Client: My target is an XRE-family helix-turn-helix transcriptional regulator from Selenomonadaceae. The site, on its C-terminal helices, mixes greasy leucines, isoleucines and valines with lysines and aspartates. How does a minibinder cover the first kind without stranding the charges of the second?

The target sequence is: MRLTELRKEKKISQKEFSLIFNVAQNTVSQWETGKRSIDTETLKKIADYFMVTTDYLLGLDEIKSRPSHLEISEDDITLLQKIKNLSPDKREIVDTVIKVNNSDKK

The starting binder is: SEEERLEILFAQYIMIIISLISKGEIYEAAQVLPELRRIFESNGMEEMYEAQGKELASLIDEINQ

The two are predicted to dock like this:
Amino acid sequence: MRLTELRKEKKISQKEFSLIFNVAQNTVSQWETGKRSIDTETLKKIADYFMVTTDYLLGLDEIKSRPSHLEISEDDITLLQKIKNLSPDKREIVDTVIKVNNSDKK
Amino acid sequence: SEEERLEILFAQYIMIIISLISKGEIYEAAQVLPELRRIFESNGMEEMYEAQGKELASLIDEINQ
């Protein structure tokens, strides 16, 4: 399980994490040492919080369904930021232009 | 042609990215774009990917004025 790794990456203590998930700090410690199993509902909430799949969180998969730190270029990040910074209305205009241009190629 | 197919694929992937960002799925959108880059690179079309990316960036800048 990658819980310790993910928690430390975001610089969150076990105590802080326990408060976020409304559990005892000892429960977090037992999860991280493998002495206590995590129920499916809580596991999904933790995976959602860290923006990874449950399979990645469990260590069953090496590929996140969320961003890969090593695979995205700075140019690609910049492009994503430009899209993210558009207002919803302007983002829809971009989508429409792309659809029209793509249809014309057929 | 392979180039025409890749142009269509670029457009399809960008529409997916826009949809994901609009839903607040920013981190999933960040996975999709490098996947598209890899597809272009595996077909020897890295220059085409960069050109289409620049064209898109210019469109966004124009709309955002």

Consultant: Its three helices lay hydrophobic side chains on target Leu79, Leu80, Ile83, Val94 and Ile98, while binder Glu7, Arg37 and Asp61 pair with target Lys105, Asp76 and Lys82. All structures and outcomes here are computed estimates, and none has been measured. Every change is to the binder, and each mutant is built on and compared with the incumbent, the best design so far.

Client: Tell me plainly whether Ile17 to Asn, Tyr27 to Phe and Ala30 to Asp help or harm binding.

Consultant: They are predicted to harm it badly. No reliable complex emerges, so explanations are tentative. Binder Ile17 and Ala30 lie at the edge of target Leu80, where polar replacements may be costly to bury. Tyr27 has no stable contact to lose.

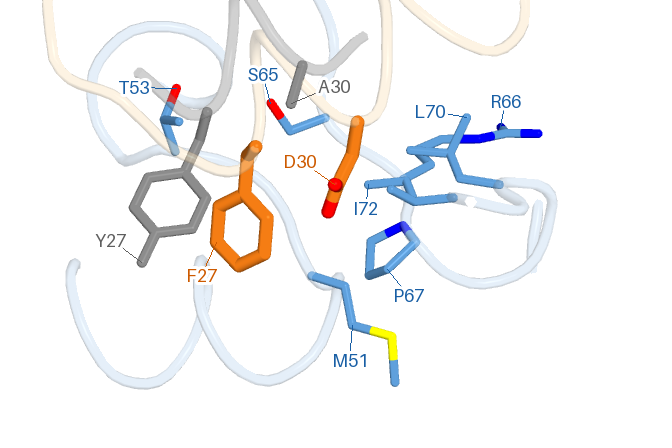
Tyr27 to Phe and Ala30 to Asp near target Met51, Leu70 and Ile72, with old side chains gray, new ones orange and target residues blue. Each close-up shows one of several predicted models, with close polar atoms joined by dashes; the text counts only contacts that most of the models share.

Client: I'm worried Pro34 to His and Glu35 to Phe might wreck binding. Should I be?

Consultant: No, the prediction is stronger binding, making this the incumbent. On the second helix, Pro34 rests on target Ile72, whereas His34 meets Leu70 and hydrogen-bonds to the Glu71 backbone, something proline's side chain cannot do. Phe35 turns an idle position into packing against target Ile20, Phe21 and Tyr49. Either could be responsible.

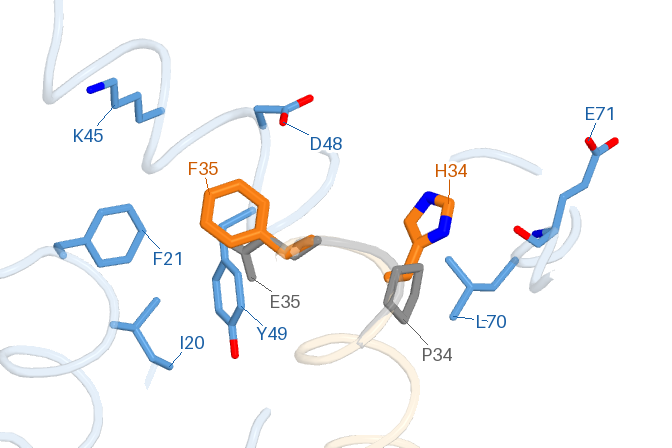
Pro34 to His and Glu35 to Phe near target Ile20, Phe21, Tyr49, Leu70 and Glu71, with the old binder overlaid on the new pose.

Client: Does Ser19 to Arg, with Phe35 back to Glu, make the binder stick better?

Consultant: No, predicted binding stays roughly where it is. Binder position 19 loses its hydrogen bond to target Glu16, and position 35 loses its aromatic packing. That suggests the Phe35 contacts are dispensable.

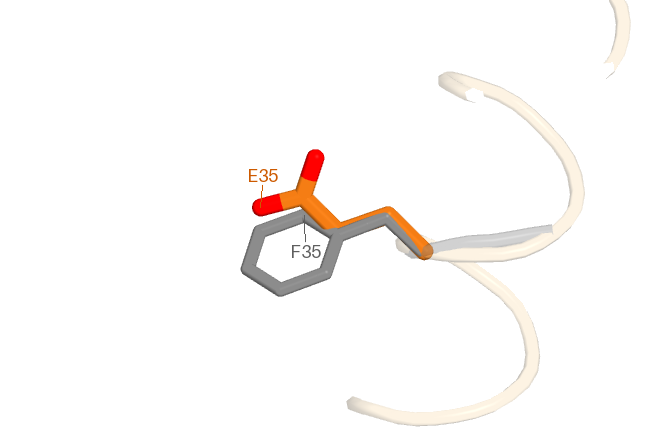
Phe35 to Glu, with the old binder overlaid on the new pose and no target residue near enough to draw.

Client: Is the mutant with Leu20 to Met and Leu33 to Phe a better binder than the incumbent?

Consultant: No, they are predicted to be on par. Binder Phe33 keeps leucine's contacts with target Asp76 and Leu80 and adds Leu79 and Ile83, so a ring fits, without evident benefit. Position 20 goes from marginal contact to nothing lasting.

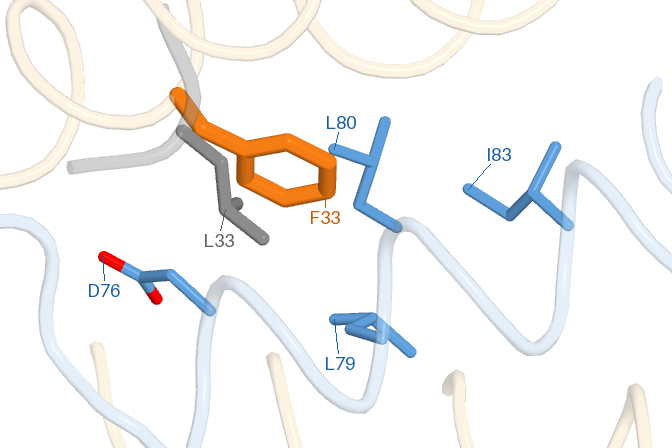
Leu33 to Phe beside target Asp76, Leu79, Leu80 and Ile83.

Client: If we swap in Leu20 to Pro and Val32 to Lys, does the binder hold on any differently?

Consultant: Yes, it is expected to lose hold. Binder Val32 packs against target Tyr49, while lysine finds no partner. Proline may also distort the first helix, which would fit binder Ile18 losing contact with target Arg91 and Asp95.

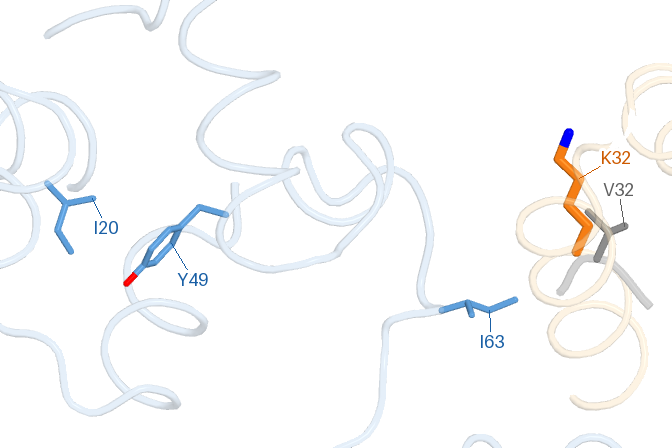
Val32 to Lys near target Ile20, Tyr49 and Ile63.

Client: Could Tyr13 to Trp and Leu33 to Met give a tighter hold?

Consultant: No, the modelled hold stays similar. Binder Trp13 still leans on target Ile20 but drops tyrosine's hydrogen bond to its backbone. Met33 retains target Asp76 and Leu80 and adds Leu79, so that position seems to accept various hydrophobic shapes.

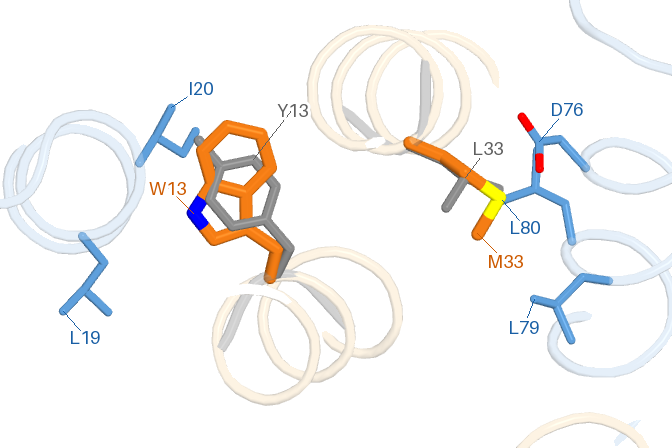
Tyr13 to Trp and Leu33 to Met beside target Ile20, Asp76, Leu79 and Leu80.

Client: Do Ala30 to His, Arg38 to Lys and Leu56 to Ile help or harm?

Consultant: They do great harm to predicted binding, leaving no trustworthy pose. In the incumbent, Ala30 sits just off target Leu70, Ile72 and Leu80, Arg38 pairs with target Asp48, and Leu56 covers target Leu79. Histidine may crowd alanine's space, but the other changes could contribute.

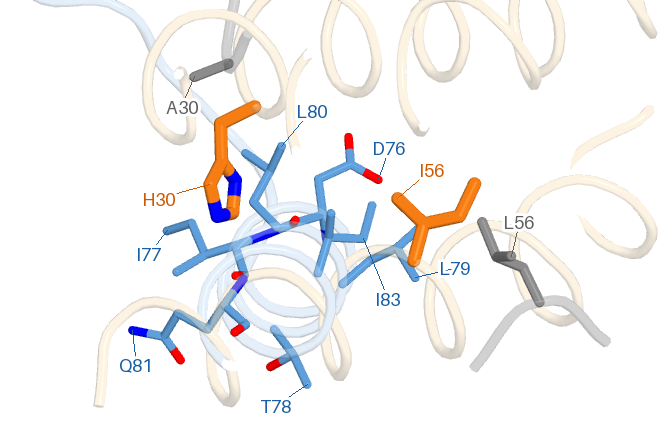
Ala30 to His and Leu56 to Ile near target Asp76, Leu79 and Leu80, with the mutant overlaid on the earlier pose.

Client: Should I worry about Glu7 to Tyr, Ile18 to Val and Ile60 to Val?

Consultant: No, they seem to leave predicted binding alone. Tyr7 forfeits the salt bridge to target Lys105. The valines preserve the isoleucines' contacts, Val18 with target Arg91 and Asp95, Val60 with Lys82 and Leu86, so slightly shorter branched side chains appear sufficient.

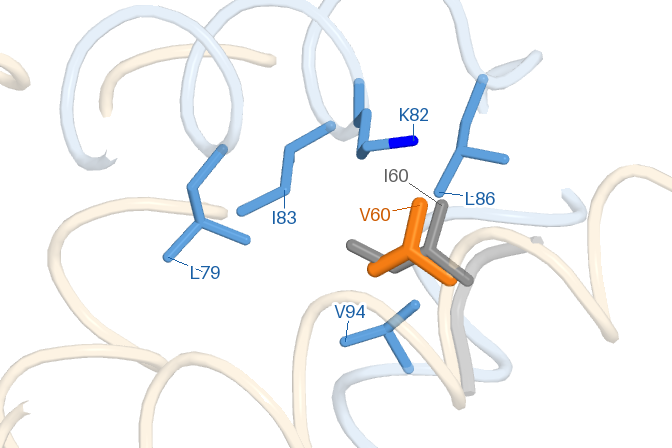
Ile60 to Val among target Lys82, Ile83, Leu86 and Val94.

Client: Do Glu7 to Lys and Met15 to Thr make it stick better?

Consultant: No, computed binding is about unchanged. The bridge to target Lys105 goes again, suggesting it is optional. Binder Thr15 trades methionine's packing on target Ile98 and Lys99 for a hydrogen bond to Asp95, which may compensate.

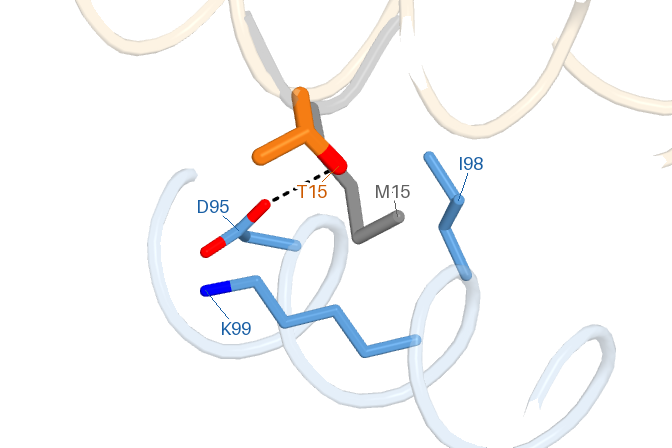
Met15 to Thr beside target Asp95, Ile98 and Lys99.

Client: Does the mutant with Tyr13 to Arg, Met15 to Asn and Leu20 to Phe beat the incumbent?

Consultant: No, the predictions put them level. Binder Arg13 keeps tyrosine's contacts with target Ile20 and adds a hydrogen bond to the Leu19 backbone. Asn15 gives up target Ile98 but hydrogen-bonds to Asp95, while Phe20 engages nothing consistently. Extra hydrogen bonds need not bring a net gain.

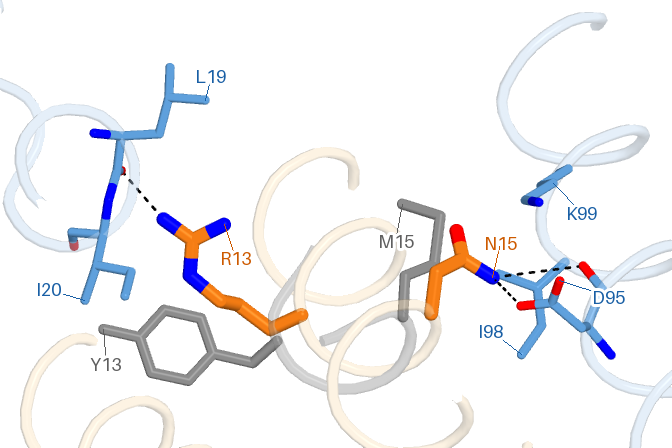
Tyr13 to Arg and Met15 to Asn near target Leu19, Ile20, Asp95 and Lys99.

Client: With Ile17 to Val, Ile18 to Thr and Ile21 to Leu, does it hold on differently?

Consultant: Yes, its predicted grip weakens. Binder Val17 stays marginal, and Thr18 gains target Ile83 and a hydrogen bond to Asp95. However, positions 18 and 21 both stop packing on target Arg91, and binder Ser22 loses its hydrogen bond to it. Releasing that arginine is a plausible cost.

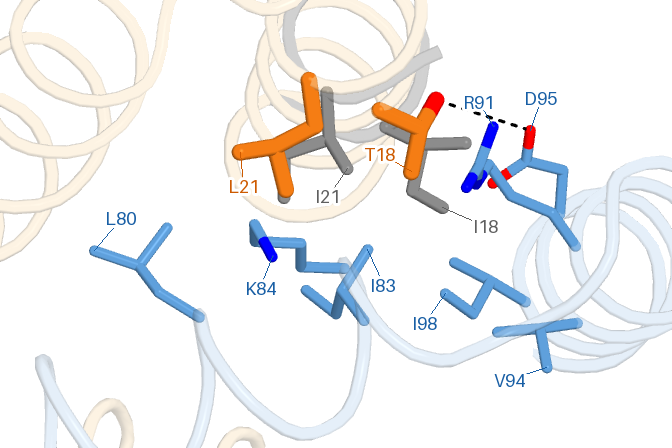
Ile18 to Thr and Ile21 to Leu near target Ile83, Lys84, Arg91 and Asp95.

Client: Could Met15 to Phe and Ile63 to Leu tighten the hold?

Consultant: No, a looser hold is predicted. Binder Phe15 shifts from target Ile98 toward Asp95, with no hydrogen bond to offer. On the third helix, Leu63 keeps target Ile93 and gains a backbone hydrogen bond to Lys90, but loses isoleucine's packing on Lys90 and Val94. Either may be the poorer fit.

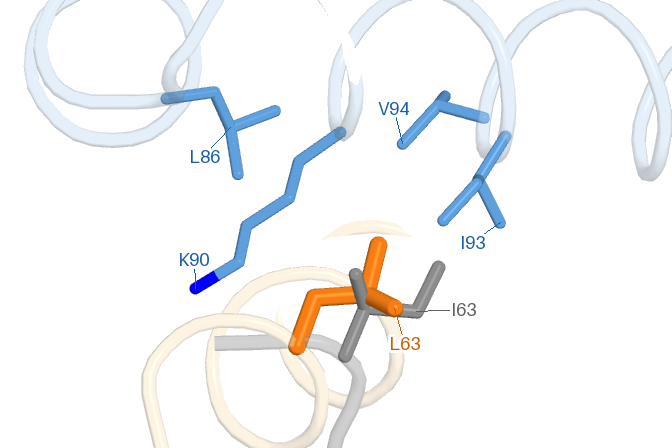
Ile63 to Leu beside target Leu86, Lys90, Ile93 and Val94.

Client: Plainly, do Arg5 to Glu, Ala11 to Gly and Ile63 to Val help or harm?

Consultant: They help in the prediction, and this becomes the incumbent. Binder Val63 keeps target Lys90, Ile93 and Val94, and position 5 remains unengaged. Gly11 loosens contact with target Asn102, while binder Ile8 gains a backbone hydrogen bond to it. Losing the methyl may allow a closer approach, but the contacts single out no cause.

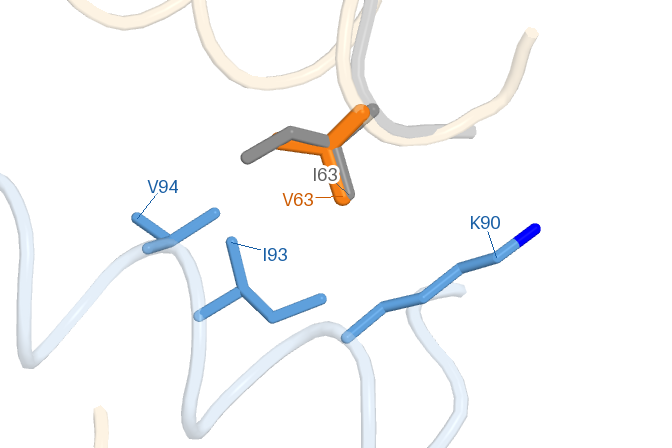
Ile63 to Val beside target Lys90, Ile93 and Val94.

Client: Might Met15 to Gln, Ile26 to Met and Ala51 to Glu wreck binding?

Consultant: No, predicted binding holds steady. Binder Gln15 is long enough to retain target Ile98 and Lys99 while its amide hydrogen-bonds to Asp95. Met26 rests on target Lys84 as isoleucine does, and position 51 has no regular contact either way.

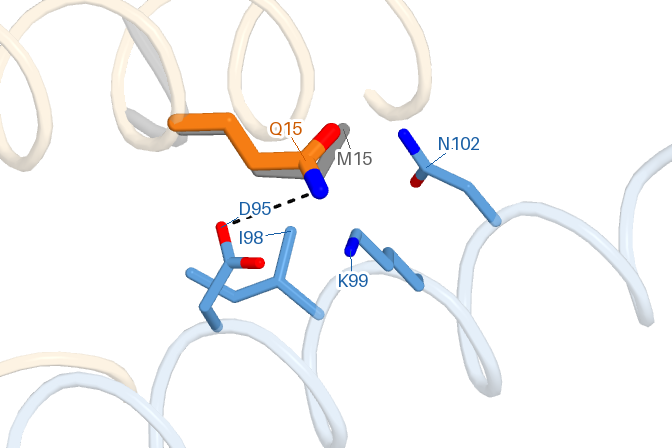
Met15 to Gln among target Asp95, Ile98, Lys99 and Asn102.

Client: Do Ala29 to Val, Ala30 to Val and Glu50 to Tyr make it stick better?

Consultant: No, they worsen predicted binding. The valines press more fully on target Leu70, Ile72 and Leu80, and Tyr50 removes a like charge beside target Asp75. Yet binder Ile26 loses target Lys84, Arg37 loses Ser73, and Val63 loses Val94. The added bulk may lever the binder out of position.

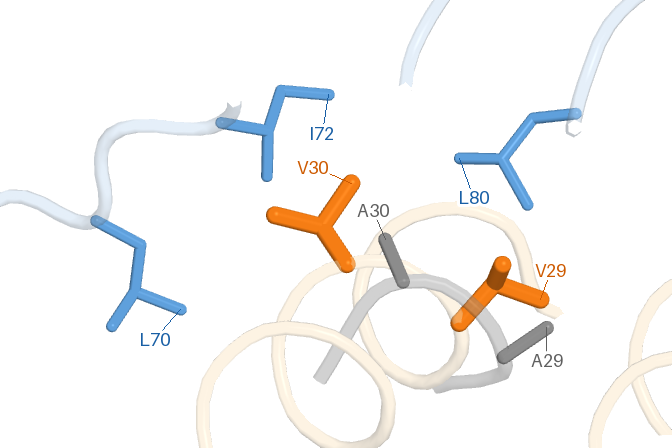
Ala29 to Val and Ala30 to Val beside target Leu70, Ile72 and Leu80.

Client: Is the mutant with Glu4 to Leu, Gln12 to Glu and Ile14 to Met the better binder?

Consultant: Yes, it is predicted to be better and takes over as incumbent. Binder position 4, previously idle, now packs on target Lys105, and Glu12 replaces a faint contact with Asn102 by a salt bridge to Lys106. Met14 only grazes target Ile98, but binder Leu56 picks it up. Engaging the target's lysine-rich end plausibly helps, though no change is tested alone.

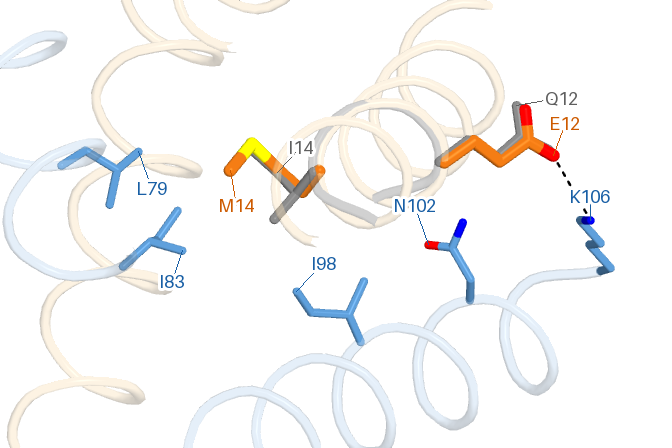
Gln12 to Glu and Ile14 to Met near target Ile98, Asn102 and Lys106, with the old binder overlaid on the new pose.

Client: If we swap in Met15 to Gln, Ile26 to Phe and Gln65 to Asn, does the hold differ?

Consultant: Not really; the computed hold is as before. Binder Gln15 again adds a hydrogen bond to target Asp95 while keeping methionine's packing. Phe26 extends from target Lys84 to Leu80 and Gln81 without apparent reward, and terminal position 65 stays free.

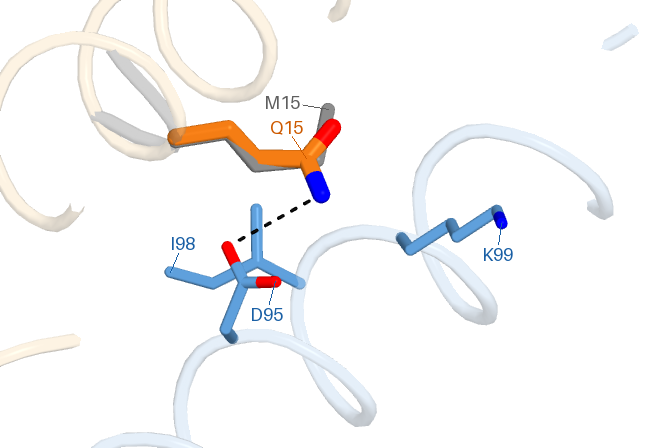
Met15 to Gln beside target Asp95, Ile98 and Lys99, with the old binder overlaid on the new pose.

Client: Which design comes out best?

Consultant: The one carrying Glu4 to Leu, Arg5 to Glu, Ala11 to Gly, Gln12 to Glu, Ile14 to Met, Pro34 to His, Glu35 to Phe and Ile63 to Val. It is predicted to bind far better than the start, with a confidently modelled interface, although Phe35 no longer makes a stable contact.

Its sequence is: SEELELEILFGEYMMIIISLISKGEIYEAAQVLHFLRRIFESNGMEEMYEAQGKELASLIDEVNQ

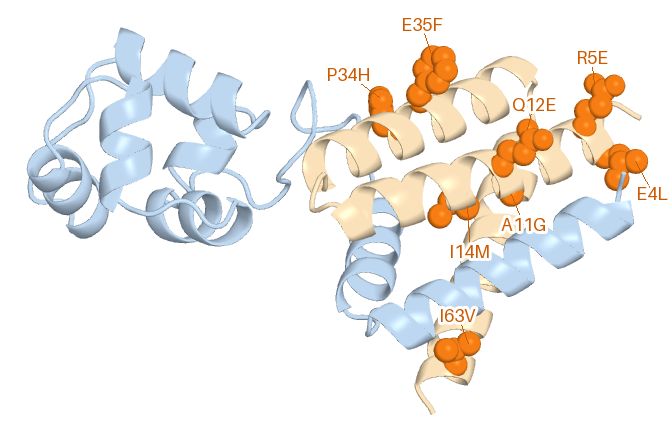
The final complex, with the target pale blue, the binder pale orange and side chains differing from the start as orange spheres.

Client: So what does this target want?

Consultant: The predictions favor hydrophobic side chains at binder positions 18, 21, 33, 56, 59, 60 and 63, covering the target from Leu79 to Ile98, with isoleucine or valine at 18, 60 and 63. Around them, the best design sets binder Ser22 against target Arg91, His34 against the Glu71 backbone, Arg37 and Tyr49 against Asp76, and Asp61 against Lys82. Binder Leu4 and Glu12 meet target Lys105 and Lys106. Position 15 accepts methionine or a polar partner for target Asp95.

They favor keeping binder position 30 small, since every replacement for alanine appears in a poorer mutant. With the caveat that changes come in groups, they also argue against proline in the first helix, polar residues at 17 or 18, and added bulk that costs existing contacts.